Mutating a nanobody against a Phycicoccus DNA ligase

The target is an ATP-dependent DNA ligase from an unclassified Phycicoccus, possibly just one domain of it.

Target sequence: MSVEQGSGRPVFVLHEHDKPQHHFDLRLEEDGVLRSWAVPRGLPTSPAKDRLAVPVDDHALDHATYEDETKSIADAGWWELEDRNDRRTVFVLHGRRGARRYALVSTEQGALLHLLKDQPHT

The binder is a 119-residue nanobody.

Starting sequence: QVQLVESGGGLVQAGGSLRLSCAASGSISDDSAMGWYRQAPGKQRELVAAIISDIGPKYADSVKGRFTISRDNAKNTVYLQMNSLKPGDTAVYYCNLRYFEHLSRPEYWGQGTQVTVSS

Co-folded model of the target and the binder:
Amino acid sequence: MSVEQGSGRPVFVLHEHDKPQHHFDLRLEEDGVLRSWAVPRGLPTSPAKDRLAVPVDDHALDHATYEDETKSIADAGWWELEDRNDRRTVFVLHGRRGARRYALVSTEQGALLHLLKDQPHT
Amino acid sequence: QVQLVESGGGLVQAGGSLRLSCAASGSISDDSAMGWYRQAPGKQRELVAAIISDIGPKYADSVKGRFTISRDNAKNTVYLQMNSLKPGDTAVYYCNLRYFEHLSRPEYWGQGTQVTVSS
């Protein structure tokens, strides 16, 4: 399996910040912007318990490296899409501590962010 | 198990205002959304407004600037202040509670309250 390539890998960032309350933002590069979700409790750590993800406004790509007094980068790297339909997106985040596979499952109020049982291996 | 009780509907002239309330009984988790859907005759139920966790409100585009949702945490109650009402706002309004910890947890629905806006 060949994974291309220099600047062709879409980036992700997980921002952590304190305002208006402590929370996280997940941002995925797609179509020249950072698609973004507020993730108040962070990414799920178990397939048994999902986390809320709420779509928020897109950000410019240069926000992927942005930090300030109240916002820091909790994780970063690149991501890949595995499957998508109108309700569900399955993707892998390749972050600082390795690769993890997730699903976003949409509802009208927000999404469930789910850690899948089947995780990537070599 | 949670029960939802709506109140505050009624008949009002266009340009007028109404305030809906929805009280929840039972336990509500932090990762939930509570708010309002509406359904007019012959149409699908649509989201109007919700308070989503501690992130803040979400509104349908058709009501932005006219409707305001708020929550009284001590009473587990959400309110929908509906201003500048139009005949197109006529519908049954349903309170809704959704949890986000598991896909299989049920949504909860109130019985609905009628809002009728006359020209």

The site combines strand residues, including the target's Leu52, Val54, Val105 and Leu112, with loops bearing Pro40, Arg41, Asp50, Glu108 and Gln109. Each chain is numbered sequentially, without an antibody numbering scheme. All structures and binding changes here are computed, and none is measured in the lab. Every mutation is in the binder, and each mutant is built from and compared with the current lead, the best design so far.

1. Does Glu101Asp impair binding to the target? No, it is predicted to improve binding, and the mutant becomes the current lead. This CDR3 residue hydrogen-bonds to the target's Asp50, backbone to backbone, both before and after. The side chain gets shorter and keeps its charge, and the unchanged contact does not explain the gain.

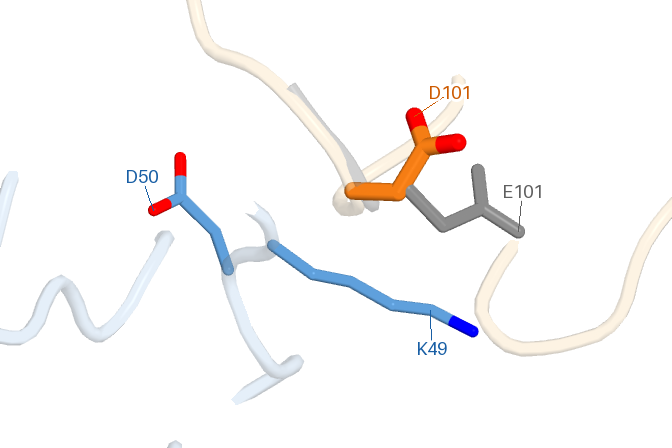
Glu101Asp beside target Lys49 and Asp50, with the old side chain in gray, the new one in orange and target residues in blue. Throughout, dashed lines are the polar contacts of just the one model drawn; the discussion ignores those that don't recur across predictions.

2. What effect does Ser53Phe have on affinity? Predicted affinity decreases, and the mutation is dropped. In CDR2, serine grazes the target's Pro40 and Leu52, while phenylalanine only grazes Arg41 and Leu52. The binder's Ile52 trades target Gln109 for Val54, and its Asp31 stops resting against target Leu52. The ring seems to disturb its neighbors without finding a surface to cover.

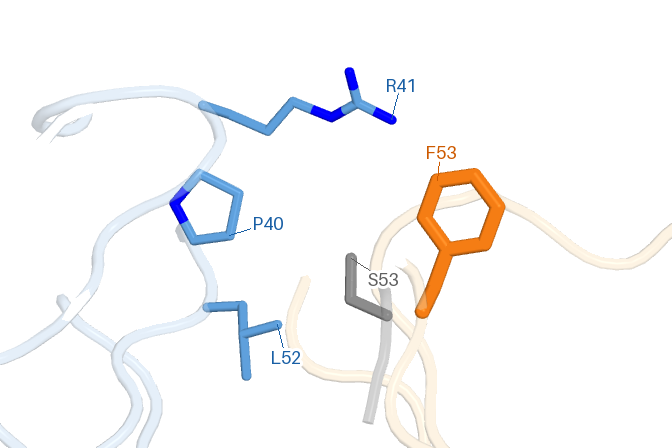
Ser53Phe with target Pro40, Arg41 and Leu52.

3. Does His102Thr compromise binding relative to the current lead? No, the prediction is about the same, and the lead stays. In CDR3, histidine only skims the target's Ala48, Asp50 and Leu112, and threonine skims the last two. The binder's Phe100 loses contact with target Ala111 at no evident cost. Position 102 appears peripheral.

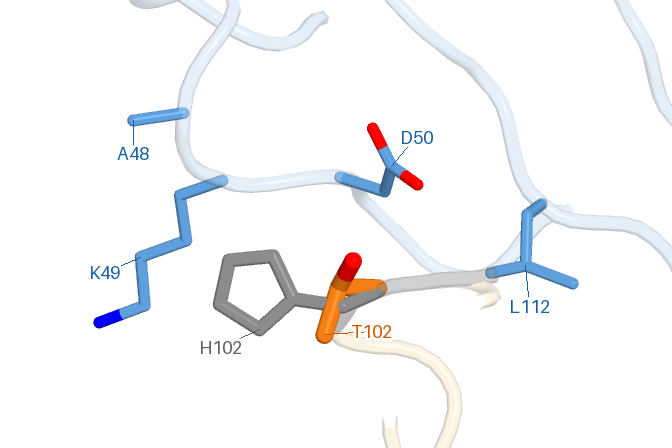
His102Thr with target Ala48, Lys49, Asp50 and Leu112.

4. Does Arg105Ala impair binding? Yes, modelled binding is impaired, so the lead keeps arginine. Neither side chain at this CDR3 position makes lasting contact with the target. However, the binder's Phe100 loses target Ala111 and its Leu103 loses target Val105, suggesting an indirect effect on how the loop sits in this design.

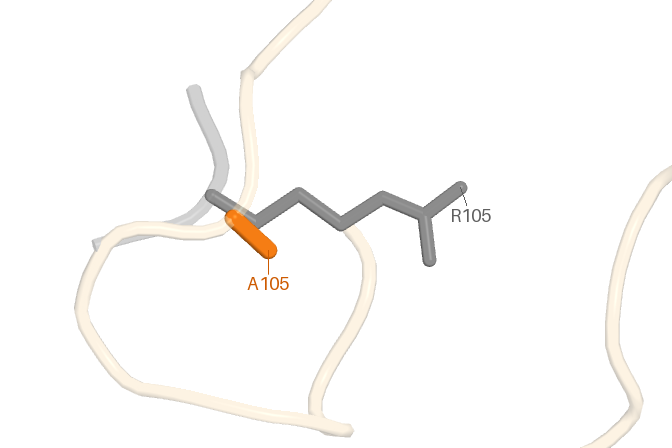
Arg105Ala, with no target residue near enough to be drawn.

5. How does Asp31Ala/Ile52Glu/Asp101Tyr affect affinity? Predicted affinity falls sharply, with no reliable placement on the target, and the mutant is discarded. In the lead, Asp31 of CDR1 forms a salt bridge with target Arg41 and hydrogen-bonds to the backbone of Leu52, and an alanine side chain can do neither. Glutamate puts a charge where CDR2's Ile52 lay against target Leu52 and Gln109. Tyrosine adds bulk at the backbone link to target Asp50. Any of these could contribute.

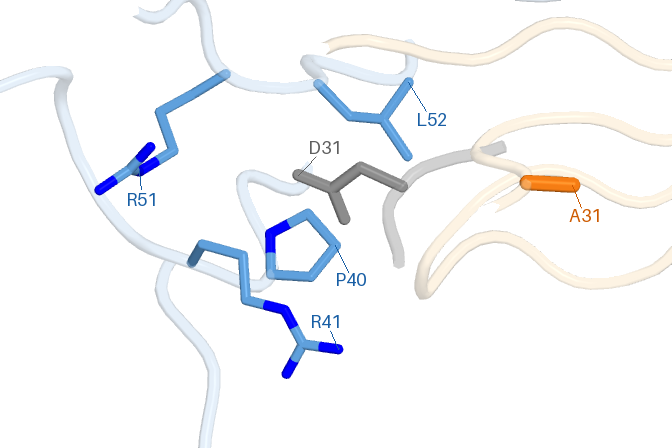
Asp31Ala, laid onto the earlier design's pose, with target Pro40, Arg41, Arg51 and Leu52.

6. Does Asp31Gly/Ser53Ala/Ile55Asn compromise binding relative to the current lead? Yes, severely in the prediction, which finds no dependable binding position. The lead stands. Glycine removes the side-chain bonds at 31, and polar asparagine replaces the CDR2 isoleucine that covers the target's nonpolar Pro40 and Val54. These look more costly than changing the marginal Ser53, but the effects cannot be separated.

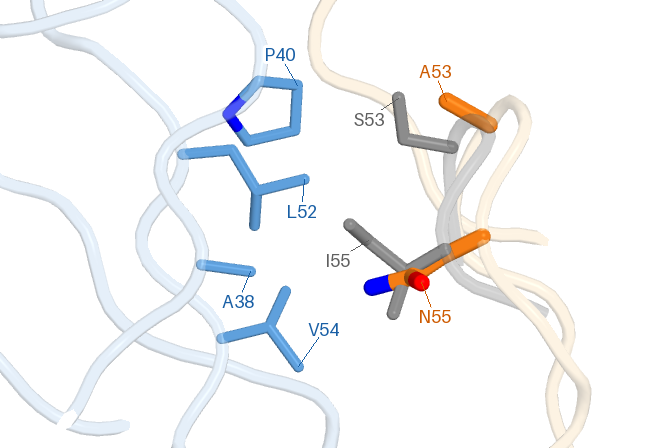
Ile55Asn and Ser53Ala, laid onto the earlier design's pose, with target Ala38, Pro40, Leu52 and Val54.

7. Does Ile52Gln/Ile55Ala/Phe100Thr impair binding? Yes, predicted binding is far worse, the arrangement of the complex is uncertain, and nothing is kept. In the lead, CDR3's Phe100 lies across target Leu52 and the stretch from Gln109 to Leu112, while the isoleucines cover Leu52, Pro40 and Val54. Each replacement is smaller or more polar, so together they probably strip away much of the hydrophobic contact.

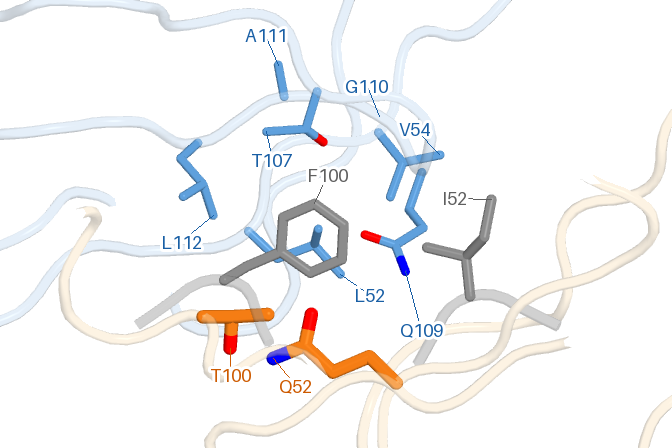
Phe100Thr and Ile52Gln with target residues including Leu52, Val54, Gln109 and Leu112.

8. What does Asp31Asn/Ile55Tyr/Leu103Gln do to affinity? Computed affinity drops steeply, no trustworthy complex emerges, and the lead is unchanged. Asparagine gives up the charge that pairs with target Arg41, although it can still hydrogen-bond. Tyrosine may be too large for the spot by target Pro40 and Val54, and glutamine may be too polar where CDR3's Leu103 meets target Val105 and Leu112. This mutant cannot single out a cause.

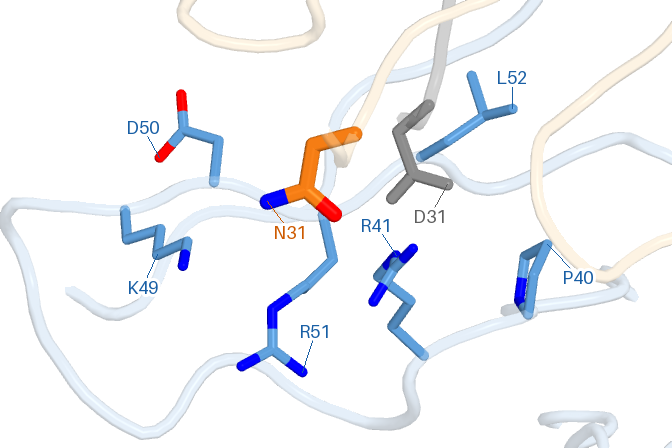
Asp31Asn with target residues including Arg41, Asp50, Arg51 and Leu52.

9. Does Asp54Gly/His102Thr compromise binding relative to the current lead? Yes, predicted binding is much weaker, with no convincing fit, and the pair is set aside. His102Thr alone was neutral in this same lead, which points to Asp54Gly or the combination. The binder's Asp54 rests against target Gln21, and glycine removes that side chain and may also loosen CDR2.

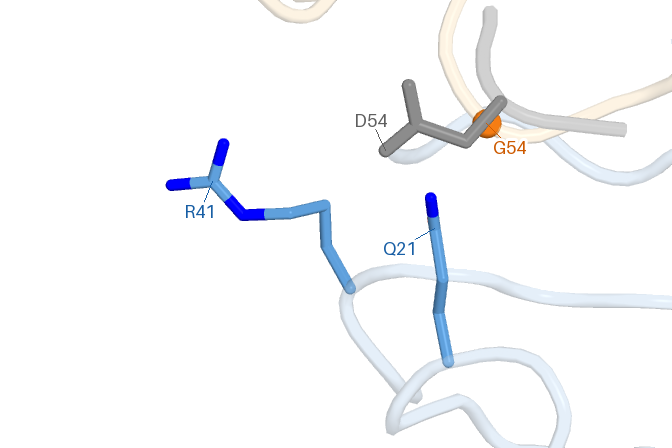
Asp54Gly with target Gln21 and Arg41.

10. Does Ile55Leu/Arg98Lys/His102Glu impair binding? Yes, binding is expected to weaken, and the lead stays. Leucine keeps target Pro40 and Val54 and adds Ala38, while lysine in CDR3 keeps arginine's contacts with target Thr107 and Gln109. The framework's Tyr37 also gains packing against target Glu108. Glutamate at 102 brushes the target's Asp50, so charge repulsion is possible, but the contacts offer no clear explanation.

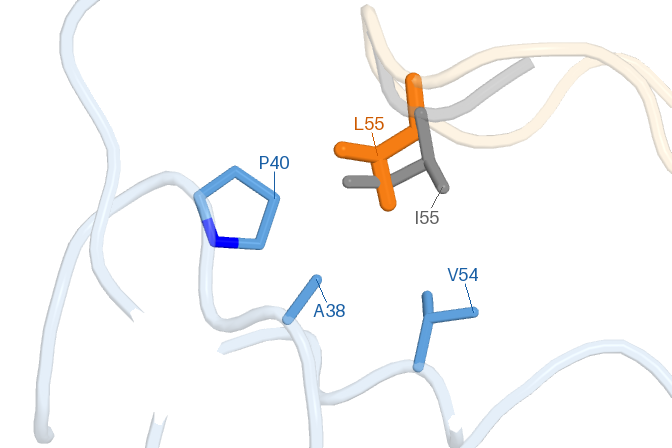
Ile55Leu with target Ala38, Pro40 and Val54.

11. How does affinity respond to Asp31Asn/Ile52Tyr/Arg105Ala? Predicted affinity increases, and this mutant becomes the current lead. Asn31 gives up the salt bridge with target Arg41 but hydrogen-bonds to the backbone of Asp50 as well as Leu52. An amide can donate hydrogen bonds, which a carboxylate cannot. Tyr52 keeps contact with target Leu52, reaches Val54 and hydrogen-bonds to the backbone of Gln109. The binder's Ile55 gains target Ala38, though its Leu103 eases away from target Val105 and Leu112. Ala105 still makes no steady contact. Since it was unfavorable alone, the gain probably comes from one or both of the other mutations.

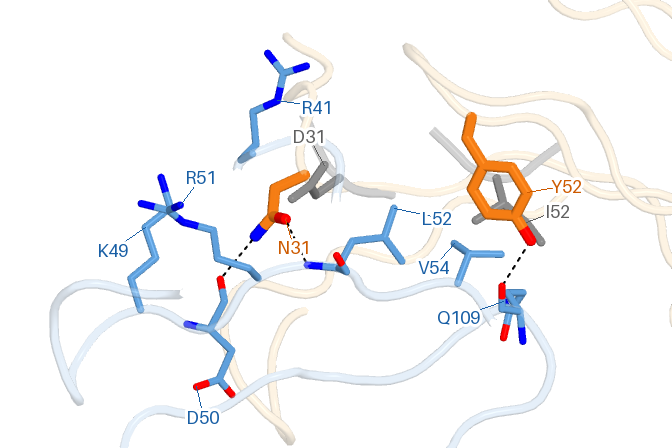
Asp31Asn and Ile52Tyr with target residues including Arg41, Asp50, Leu52, Val54 and Gln109.

12. Does His102Thr/Leu103Tyr compromise binding relative to the current lead? No, it is a predicted improvement, and both mutations are carried forward. Where leucine had only glancing contacts, Tyr103 settles against target Val105, Leu112 and His114, and its backbone hydrogen-bonds to Asp50. The binder's Asn31 gains target Arg41 and Arg51, and its Asp54 gains Gln21, while its Tyr52 and Phe100 lose packing with target Leu52 and Gln109, respectively. Thr102 remains marginal and was neutral earlier, so the larger ring is the likelier cause, though it is not tested alone.

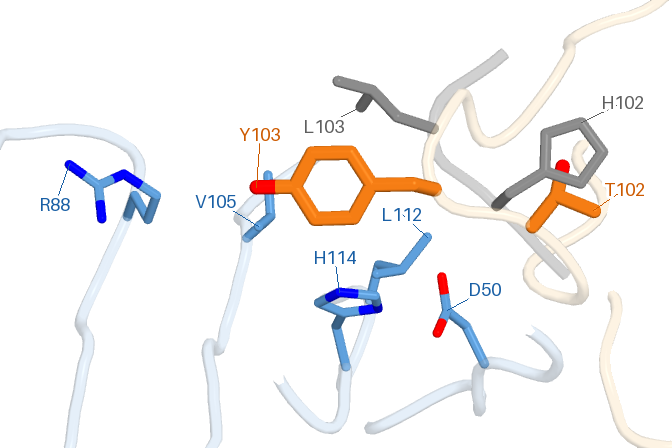
Leu103Tyr and His102Thr with target Asp50, Arg88, Val105, Leu112 and His114.

13. Does Phe100Lys impair binding? Yes, predicted binding collapses, leaving no well-defined complex, and phenylalanine is retained. Its ring lies against the target's Leu52, Gly110, Ala111 and Leu112. Lysine brings a flexible, charged side chain to this nonpolar patch. As the only mutation, it is strong evidence that the modelled interface depends on a hydrophobic anchor here.

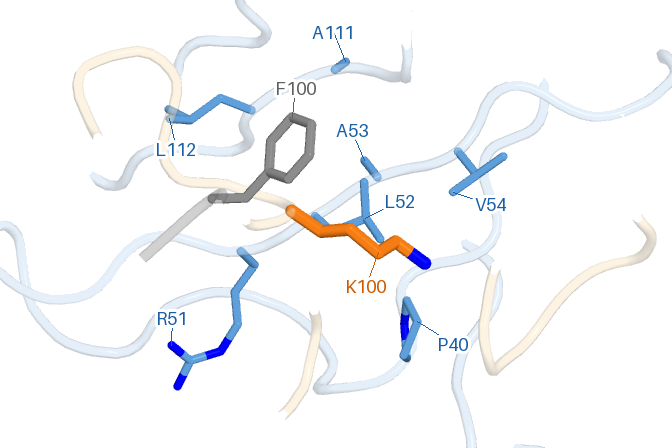
Phe100Lys, laid onto the earlier design's pose, with target residues including Leu52, Val54, Ala111 and Leu112.

14. What effect does Tyr103Arg/Ala105Glu have on affinity? Modelled affinity decreases greatly, the binder cannot be placed with any certainty, and the lead stands. Arginine replaces the ring covering target Val105, Leu112 and His114, and glutamate replaces an alanine that just brushes target Leu112. Charge beside this largely nonpolar surface is a plausible cause, from either position or both.

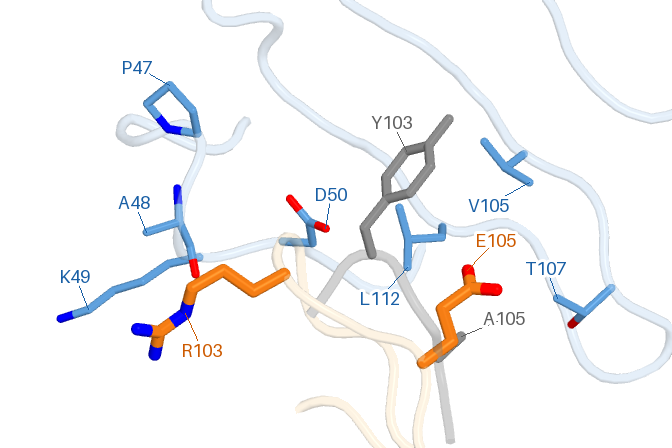
Tyr103Arg and Ala105Glu, laid onto the earlier design's pose, with target residues including Asp50, Val105, Thr107 and Leu112.

15. Does Asn31Asp compromise binding relative to the current lead? Yes, by a large predicted margin, so asparagine stays. Aspartate still hydrogen-bonds to the backbone of target Leu52 and now rests against that residue, but loses the Asp50 backbone bond and the packing with Arg41 and Arg51. The original salt bridge does not return. Instead, the binder's Asp54 pairs with target Arg41 and leaves Gln21, and its Lys58 loses a bond to the backbone of target Pro55. In this lead, a neutral hydrogen-bond donor seems to suit position 31 better than a negative charge.

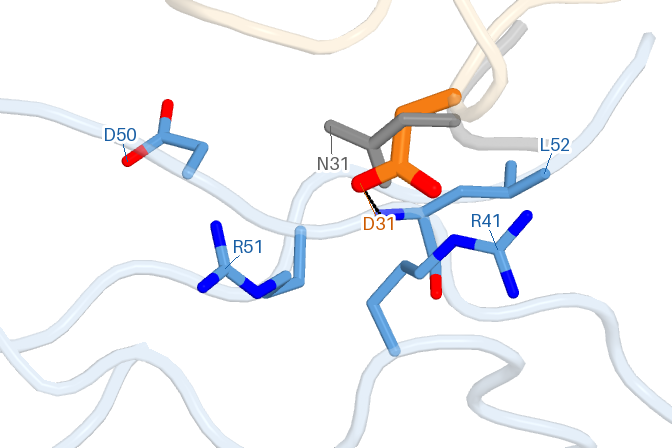
Asn31Asp with target Arg41, Asp50, Arg51 and Leu52.

The best design overall is mutant 12, carrying Asp31Asn/Ile52Tyr/Glu101Asp/His102Thr/Leu103Tyr/Arg105Ala. It is predicted to bind far better than the starting nanobody, with a confidently modelled interface.

Final sequence: QVQLVESGGGLVQAGGSLRLSCAASGSISDNSAMGWYRQAPGKQRELVAAIYSDIGPKYADSVKGRFTISRDNAKNTVYLQMNSLKPGDTAVYYCNLRYFDTYSAPEYWGQGTQVTVSS

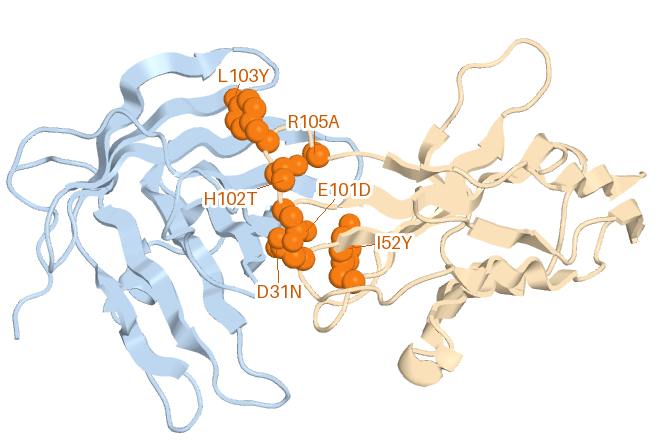
The whole final complex, with the target in pale blue, the binder in pale orange and side chains that differ from the start as orange spheres.

The predictions favor a binder that covers this target's nonpolar patches and hydrogen-bonds to its exposed backbone. Single mutations give the clearest support to Phe100 against target Leu52 and Leu112, Asn31 along the backbone of target Asp50 and Leu52, and aspartate over glutamate at 101. Combined mutations support tyrosine at 52, near target Val54 and Gln109, and at 103, over target Val105, Leu112 and His114. They also suggest keeping Ile55 against target Pro40 and Val54, and Asp54 beside target Gln21. The binder's Asp30 salt bridge to target Arg41, and the bonds from its Tyr37 and Asn96 to target Gln109, persist but go untested. Position 102 accepts histidine or threonine. The predictions disfavor a bulky ring at 53, a charge at 100, a return to aspartate at 31 and, less certainly, charged or small polar replacements at 52, 55 and 103.